Fitting an antibody to a charged surface of a cupin protein

A surface that mixes acidic and basic side chains poses a problem of placement, because a charge that suits one residue may repel its neighbour. The site studied here, on a cupin domain-containing protein from Deinococci, combined strands rich in arginine and glutamate with a loop offering proline rings and exposed backbone.

Target sequence: MQTKPIADARHFSLREVQRQEIVSHEGVRIDLLCFEAGQRLEGPPDIGGCVYQVLEGEALVREPSGSTRLGKGVLALIGAGQEHTIENAGGGLLVVMRTRSV

Starting antibody Fv: VH: QVQLQQSGPRLVRPSQTLSLTCAISGDSITTQGLSWNWIRQSPSRGLEWLGYTDYGSSWKNDYAVSVKSRITVNPDTSRNQFTLQLNSVTPEDTALYYCARVDENTNKFYWGQGTLVTVSS VL: QSALTQPASVSGSPGQSITISCTGTSSNVGRGNLVSWYQQHPDKAPKVLLYYLSKRPSGVSSRFSGSKSGNTASLTISGLQAEDQADYHCSSQVRLNVFVFGGGTKLTVL

All structures were computed, and each effect on binding was judged from a model's assessment of the interface rather than measured. Residues are numbered sequentially along each chain, not by an antibody convention. Each variant was made from, and compared with, the parent sequence, meaning the best design up to that point.

1. Heavy-chain S57K replaced a CDR-H2 serine that hydrogen-bonded to target Glu21 through both backbone and side chain. The variant was predicted to bind more weakly and was discarded. It could not be placed reliably on the target, so no new contacts explained the loss. A long lysine may have been unable to reproduce the serine's close hydrogen bonding, despite its complementary charge.

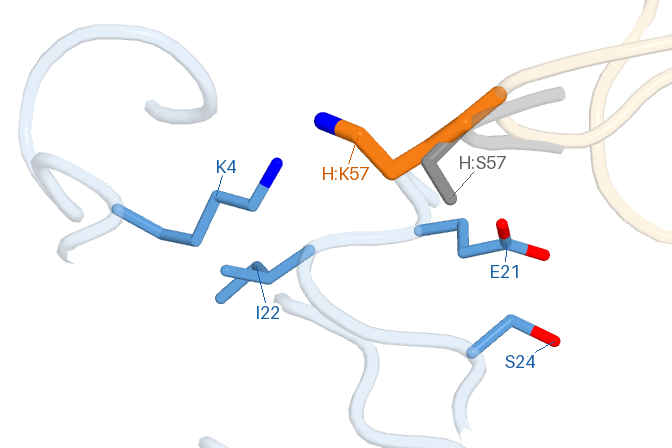
Heavy-chain S57K is shown with the old side chain in gray, the new one in orange, and target Lys4, Glu21, Ile22 and Ser24 in blue. Throughout, dashed lines are the polar contacts of just the one model drawn; some don't hold up in repeat predictions, and the text doesn't count them.

2. Light-chain R95K exchanged a CDR-L3 arginine that only grazed target Ile47. Predicted affinity was essentially unchanged, and the parent sequence stood. Lysine made the same marginal contact while preserving the charge.

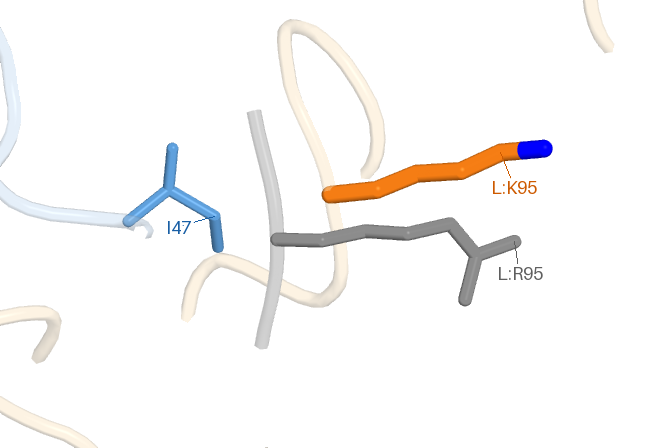
Light-chain R95K is shown beside target Ile47.

3. Light-chain R95S removed the charge and most of the length of that same arginine near target Ile47. This variant was predicted to bind about as tightly as the parent sequence and was not adopted. Serine also brushed Ile47, suggesting that neither charge nor reach mattered much here.

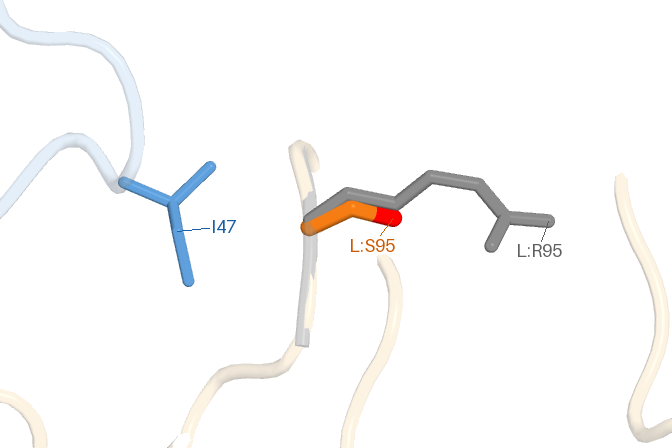
Light-chain R95S is shown beside target Ile47.

4. Heavy-chain G56R was combined with light-chain Y51F and Y52K. The glycine had lightly touched target Glu21. Light-chain Tyr51, a framework residue, had hydrogen-bonded to and rested against target Glu42, while Tyr52 had bonded to the backbone of target Gly43 and lain against Pro44 and Pro45. Predicted affinity was far lower, and the set was rejected. No dependable pose emerged. Losing a hydroxyl and an aromatic ring may have undone the hold on the proline loop, but the new arginine could also have contributed.

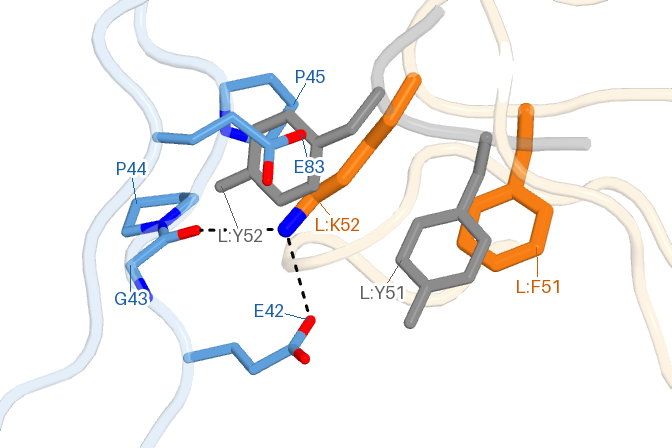
Light-chain Y52K and Y51F are shown with target Glu42, Gly43, Pro44, Pro45 and Glu83.

5. Heavy-chain Q32G removed a CDR-H1 side chain that lay against target Arg19 and Gln20 and hydrogen-bonded to the backbone of Glu21. The variant was predicted to bind more tightly and became the parent sequence. Glycine scarcely reached Arg19. Among other shifts, heavy-chain Glu104 traded a salt bridge with target Arg98 for one with Arg29. The contacts did not readily explain the gain, although glycine may have let the loop settle more comfortably.

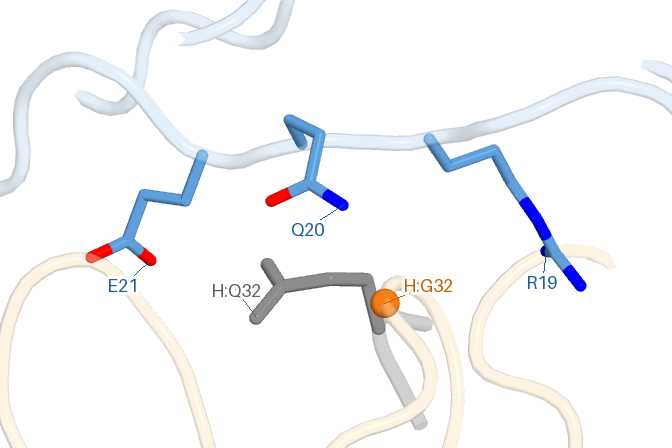
Heavy-chain Q32G is shown with target Arg19, Gln20 and Glu21.

6. Heavy-chain L34R, S57N and K60R were introduced together. Leu34 had grazed target Arg19, Ser57 had hydrogen-bonded to target Glu21, and Lys60 had formed a salt bridge with that glutamate while lying near target Arg29. Predicted affinity was higher, and all three substitutions were carried forward. The new Arg34 paired with target Glu16, though close to the like charge of Arg19. Asn57 kept the bonds to Glu21 and also reached the backbone of target Ile22, while Arg60 preserved the lysine's interactions. The added polar contacts probably helped, but no single substitution could be credited.

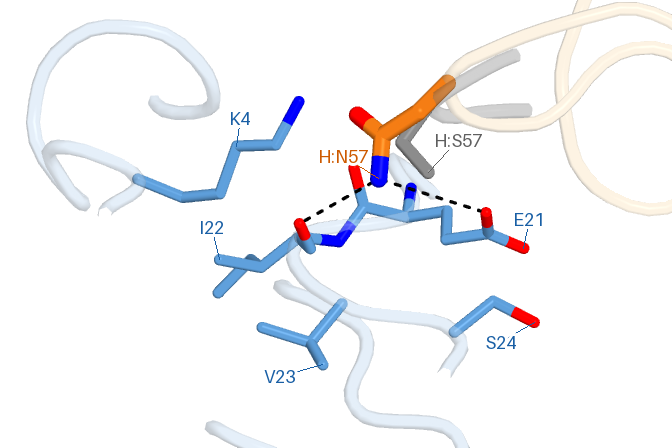
Heavy-chain S57N is shown with target Lys4, Glu21, Ile22, Val23 and Ser24.

7. Heavy-chain E104A accompanied light-chain N33L and L96F. In this parent's model, the glutamate formed salt bridges with target Arg98 and Arg100 near the like charge of Asp31, the asparagine grazed target Gly81, and the leucine rested on target Val102. The variant was predicted to bind far more weakly and was dropped. Ala104 hardly reached Arg100, whereas Leu33 met target Pro45 and Gly81, and Phe96 lay against target Arg29, Arg100 and Val102. Extra nonpolar contact plausibly failed to repay the lost salt bridges, although E104A was never tested alone.

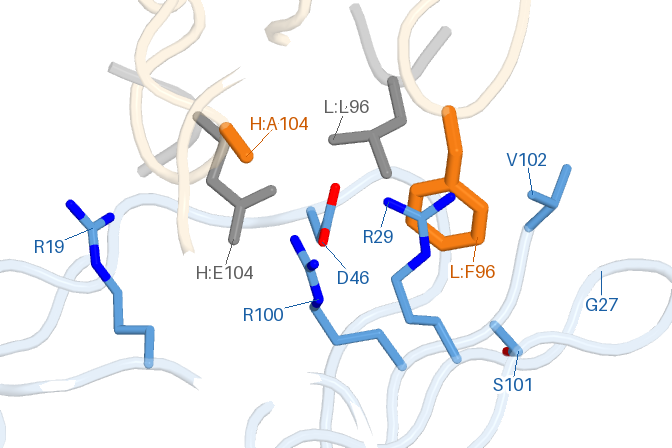
Light-chain L96F and heavy-chain E104A are shown with target residues including Arg29, Arg100 and Val102.

8. Heavy-chain R34Y replaced the arginine that paired with target Glu16 but sat close to target Arg19. The variant was predicted to bind more tightly and became the parent sequence. Tyrosine hydrogen-bonded to both residues and lay against Glu16. Heavy-chain Asn105 also gained contact with Arg19, and the backbone of heavy-chain Gly26 bonded to target Arg15. A neutral hydroxyl can both donate and accept hydrogen bonds, so it probably served the acid and the base without repelling either.

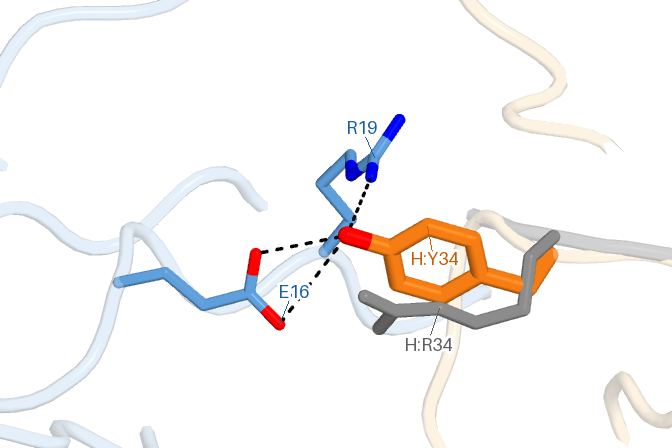
Heavy-chain R34Y is shown with target Glu16 and Arg19.

9. Heavy-chain G56A added a methyl group to the CDR-H2 glycine that lightly touched target Glu21. Predicted affinity was lower, so glycine stayed. Alanine pressed against Glu21, but neighbouring heavy-chain Asn57 lost its backbone hydrogen bond to that residue, and heavy-chain Asn105 lost its bond to target Arg19. Even a small side chain apparently disturbed the loop's approach, which could also have been true of the earlier arginine here.

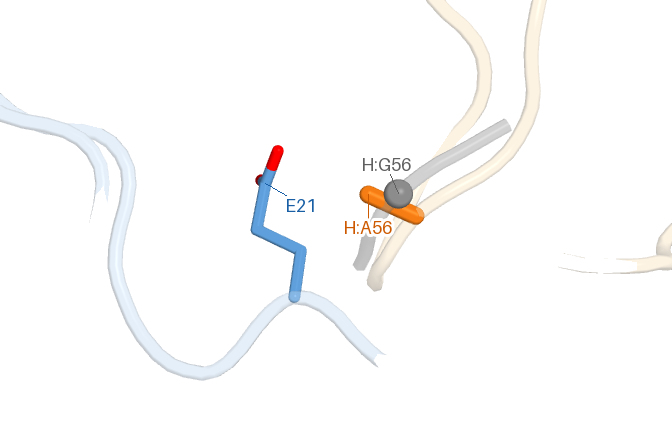
Heavy-chain G56A is shown beside target Glu21.

10. Heavy-chain R60K was joined by light-chain N33K and L96V. The arginine had paired with target Glu21, the asparagine's backbone had bonded to target Asp46, and the leucine had contacted target Val102. This combination was predicted to bind more weakly and was set aside. Lys60 retained the salt bridge, Lys33 lay against Asp46 without the backbone bond, and Val96 touched target Ile47 and Val102. Light-chain Leu34 lost its contact with Ile47. A poorer fit around that target loop was one possible cause, but the substitutions could not be separated.

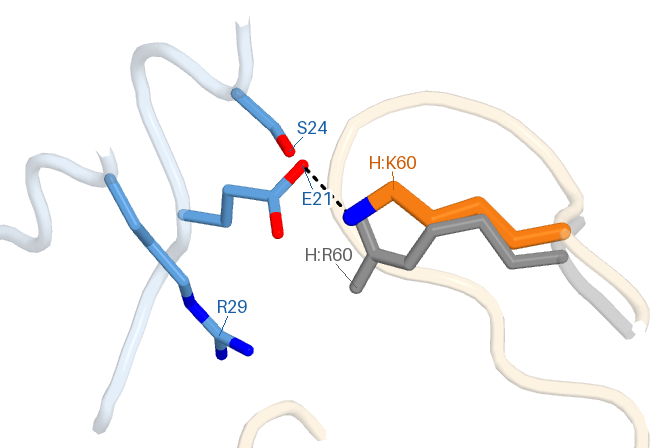
Heavy-chain R60K is shown with target Glu21, Ser24 and Arg29.

11. Heavy-chain D103Q put a neutral amide in place of the CDR-H3 aspartate that formed a salt bridge with target Arg19. Predicted affinity was much lower, and aspartate was retained. Glutamine found no consistent partner, and heavy-chain Tyr34 and Asn105 each lost an interaction with Arg19. The aspartate therefore seemed both to balance the arginine's charge and to position it for other residues.

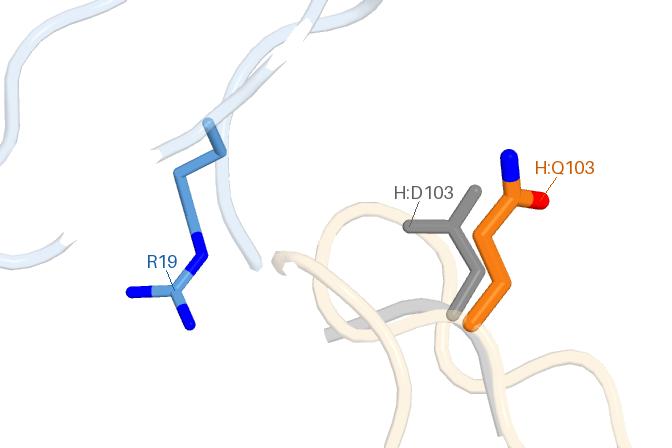
Heavy-chain D103Q is shown beside target Arg19.

12. Heavy-chain N105K altered a CDR-H3 asparagine that hydrogen-bonded to target Arg19, Arg98 and the backbone of Glu42, while fitting against Arg19, Gly43 and Pro44. The variant was predicted to bind far more weakly and was rejected. Its position on the target was too uncertain for contacts to be assigned. A longer, positive side chain between two arginines would probably have suffered both crowding and repulsion.

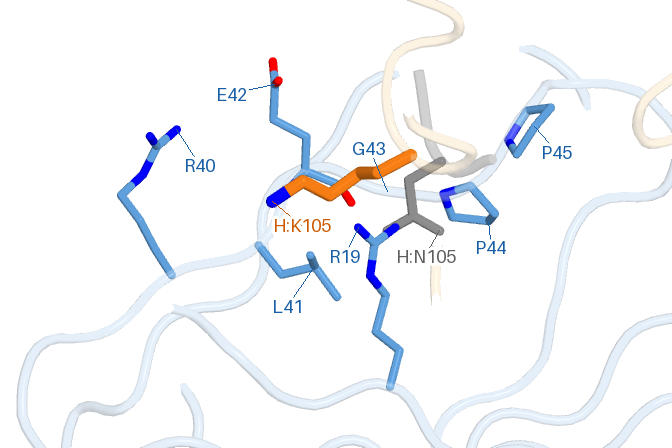
Heavy-chain N105K is overlaid on the parent's pose, with target residues including Arg19, Glu42, Gly43 and Pro44.

13. Heavy-chain R101K exchanged a CDR-H3 arginine in marginal contact with target Glu16. Predicted affinity stayed about level, and the parent sequence was kept. Lysine made no persistent contact with the target, suggesting that the original one had contributed little.

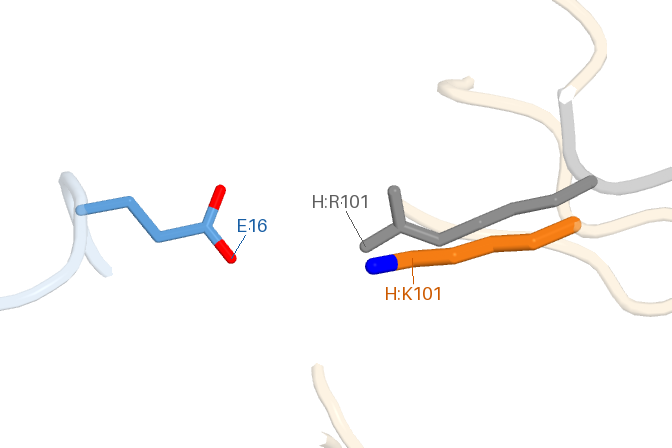
Heavy-chain R101K is shown with target Glu16.

14. Heavy-chain G26Q added a side chain to a CDR-H1 glycine whose backbone hydrogen-bonded to target Arg15. The variant was predicted to bind about as tightly as before and was not adopted. Glutamine kept the bond, presumably because it required no particular side chain. Heavy-chain Tyr34 lost its hydrogen bond to target Arg19 without evident cost.

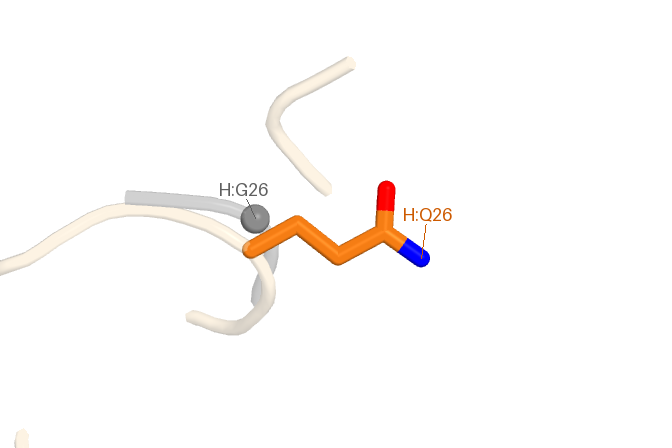
Heavy-chain G26Q is shown with no target residue near enough to be drawn.

15. Heavy-chain R60Y replaced the arginine that formed a salt bridge with target Glu21 near the like charge of target Arg29. Predicted affinity was lower, and arginine remained. Tyrosine hydrogen-bonded to Glu21 and lay against it. Unlike the tyrosine at heavy-chain position 34, it did not also engage the nearby target arginine, and its neutral contact was apparently worth less than the ion pair.

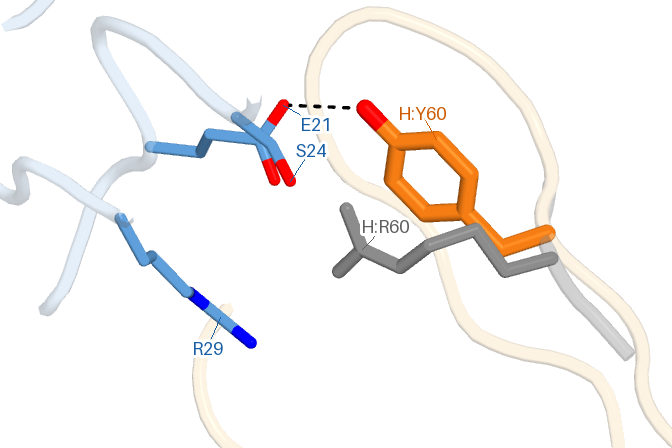
Heavy-chain R60Y is shown with target Glu21, Ser24 and Arg29.

16. Light-chain N33L, now on its own, changed the CDR-L1 asparagine whose backbone bonded to target Asp46. There was little change in predicted affinity, and the parent sequence stood. Leucine instead contacted target Glu83, and light-chain Arg31 regained contact with target Ile47, perhaps offsetting the lost hydrogen bonding. This tolerance pointed toward the other two substitutions as the source of the loss in variant 7, although the parent had since changed.

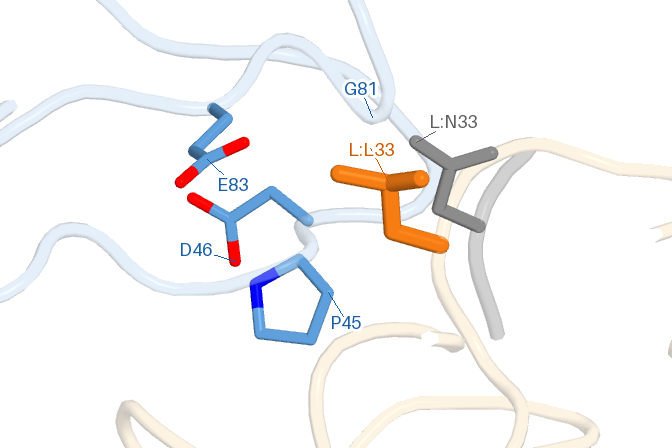
Light-chain N33L is shown with target Pro45, Asp46, Gly81 and Glu83.

17. Heavy-chain R60L put a nonpolar side chain in place of the arginine paired with target Glu21. The variant was predicted to bind much more weakly and was discarded. Leucine only brushed target Glu21 and Ser24, and a new salt bridge between heavy-chain Asp54 and target Arg29 did not compensate. Together with R60Y, this suggested an order of preference opposite Glu21: a positive charge, then a neutral hydrogen-bond donor, then a hydrocarbon.

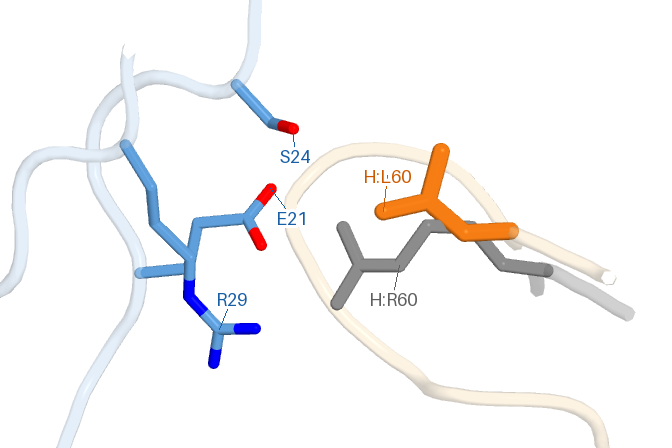
Heavy-chain R60L is shown with target Glu21, Ser24 and Arg29.

18. Heavy-chain D27L, Y34F and N105Q were made together. The aspartate had paired with target Arg15 near Glu16, the tyrosine had bonded to target Glu16 and Arg19, and the asparagine had linked target Arg19, Arg98 and the Glu42 backbone. Predicted affinity was far lower, and none was kept. Leu27 had no stable contact, and Phe34 only grazed Glu16 and Arg19. Gln105 still bonded to Arg98 and the Glu42 backbone but no longer engaged Arg19. The combined loss of polar contacts probably explained the result, though each substitution's share was unknown.

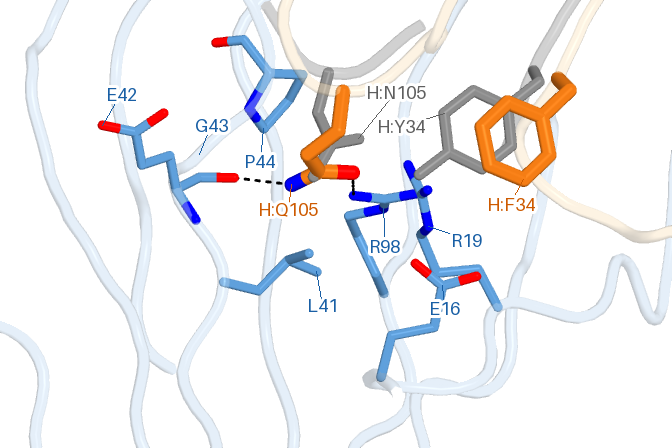
Heavy-chain N105Q and Y34F are shown with target residues including Glu16, Arg19, Glu42 and Arg98.

The best design overall was variant 8, which carried heavy-chain Q32G, L34Y, S57N and K60R with an unchanged light chain. It was predicted to bind far more tightly than the starting antibody, and its interface was modelled with confidence.

Final sequence: VH: QVQLQQSGPRLVRPSQTLSLTCAISGDSITTGGYSWNWIRQSPSRGLEWLGYTDYGNSWRNDYAVSVKSRITVNPDTSRNQFTLQLNSVTPEDTALYYCARVDENTNKFYWGQGTLVTVSS VL: QSALTQPASVSGSPGQSITISCTGTSSNVGRGNLVSWYQQHPDKAPKVLLYYLSKRPSGVSSRFSGSKSGNTASLTISGLQAEDQADYHCSSQVRLNVFVFGGGTKLTVL

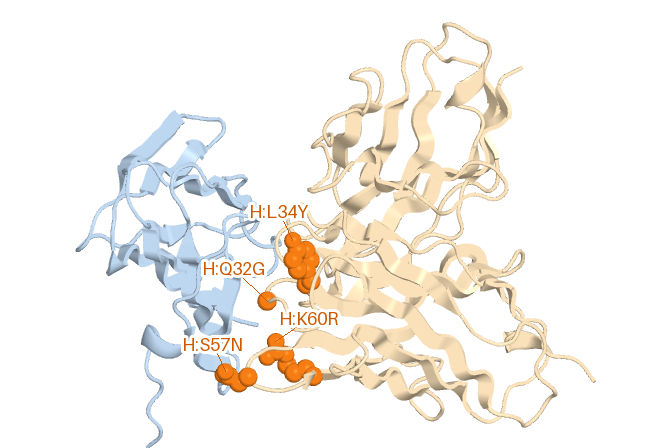
The whole final complex is shown with the target in pale blue, the antibody in pale orange, and the side chains that differ from the start as orange spheres.

The predictions favored a binder that surrounded target Arg19 with acidic or neutral polar groups. Heavy-chain Asp103 supplied the countercharge, Asn105 offered a compact amide that also reached target Arg98, and Tyr34 spanned target Glu16 and Arg19. Opposite target Glu21, they favored a positive residue at heavy-chain position 60, a short hydrogen-bonding residue at 57 and glycine at 56. Glycine was also preferred to glutamine at heavy-chain position 32.

Other preferences rested on combined substitutions and were less certain. These were acidic residues at heavy-chain positions 27 and 104, facing target arginines, and tyrosines at light-chain positions 51 and 52, against target Glu42 and the proline loop. Heavy-chain positions 26 and 101 and light-chain positions 33 and 95 tolerated the single substitutions tried.

The changes to avoid, by these predictions, were removing the charge at heavy-chain position 60 or 103, placing lysine at 57 or 105, and adding bulk at 56. A charged side chain was favored where it met a well-placed partner, while between target Glu16 and Arg19 the preference went to a neutral group able to bond with both.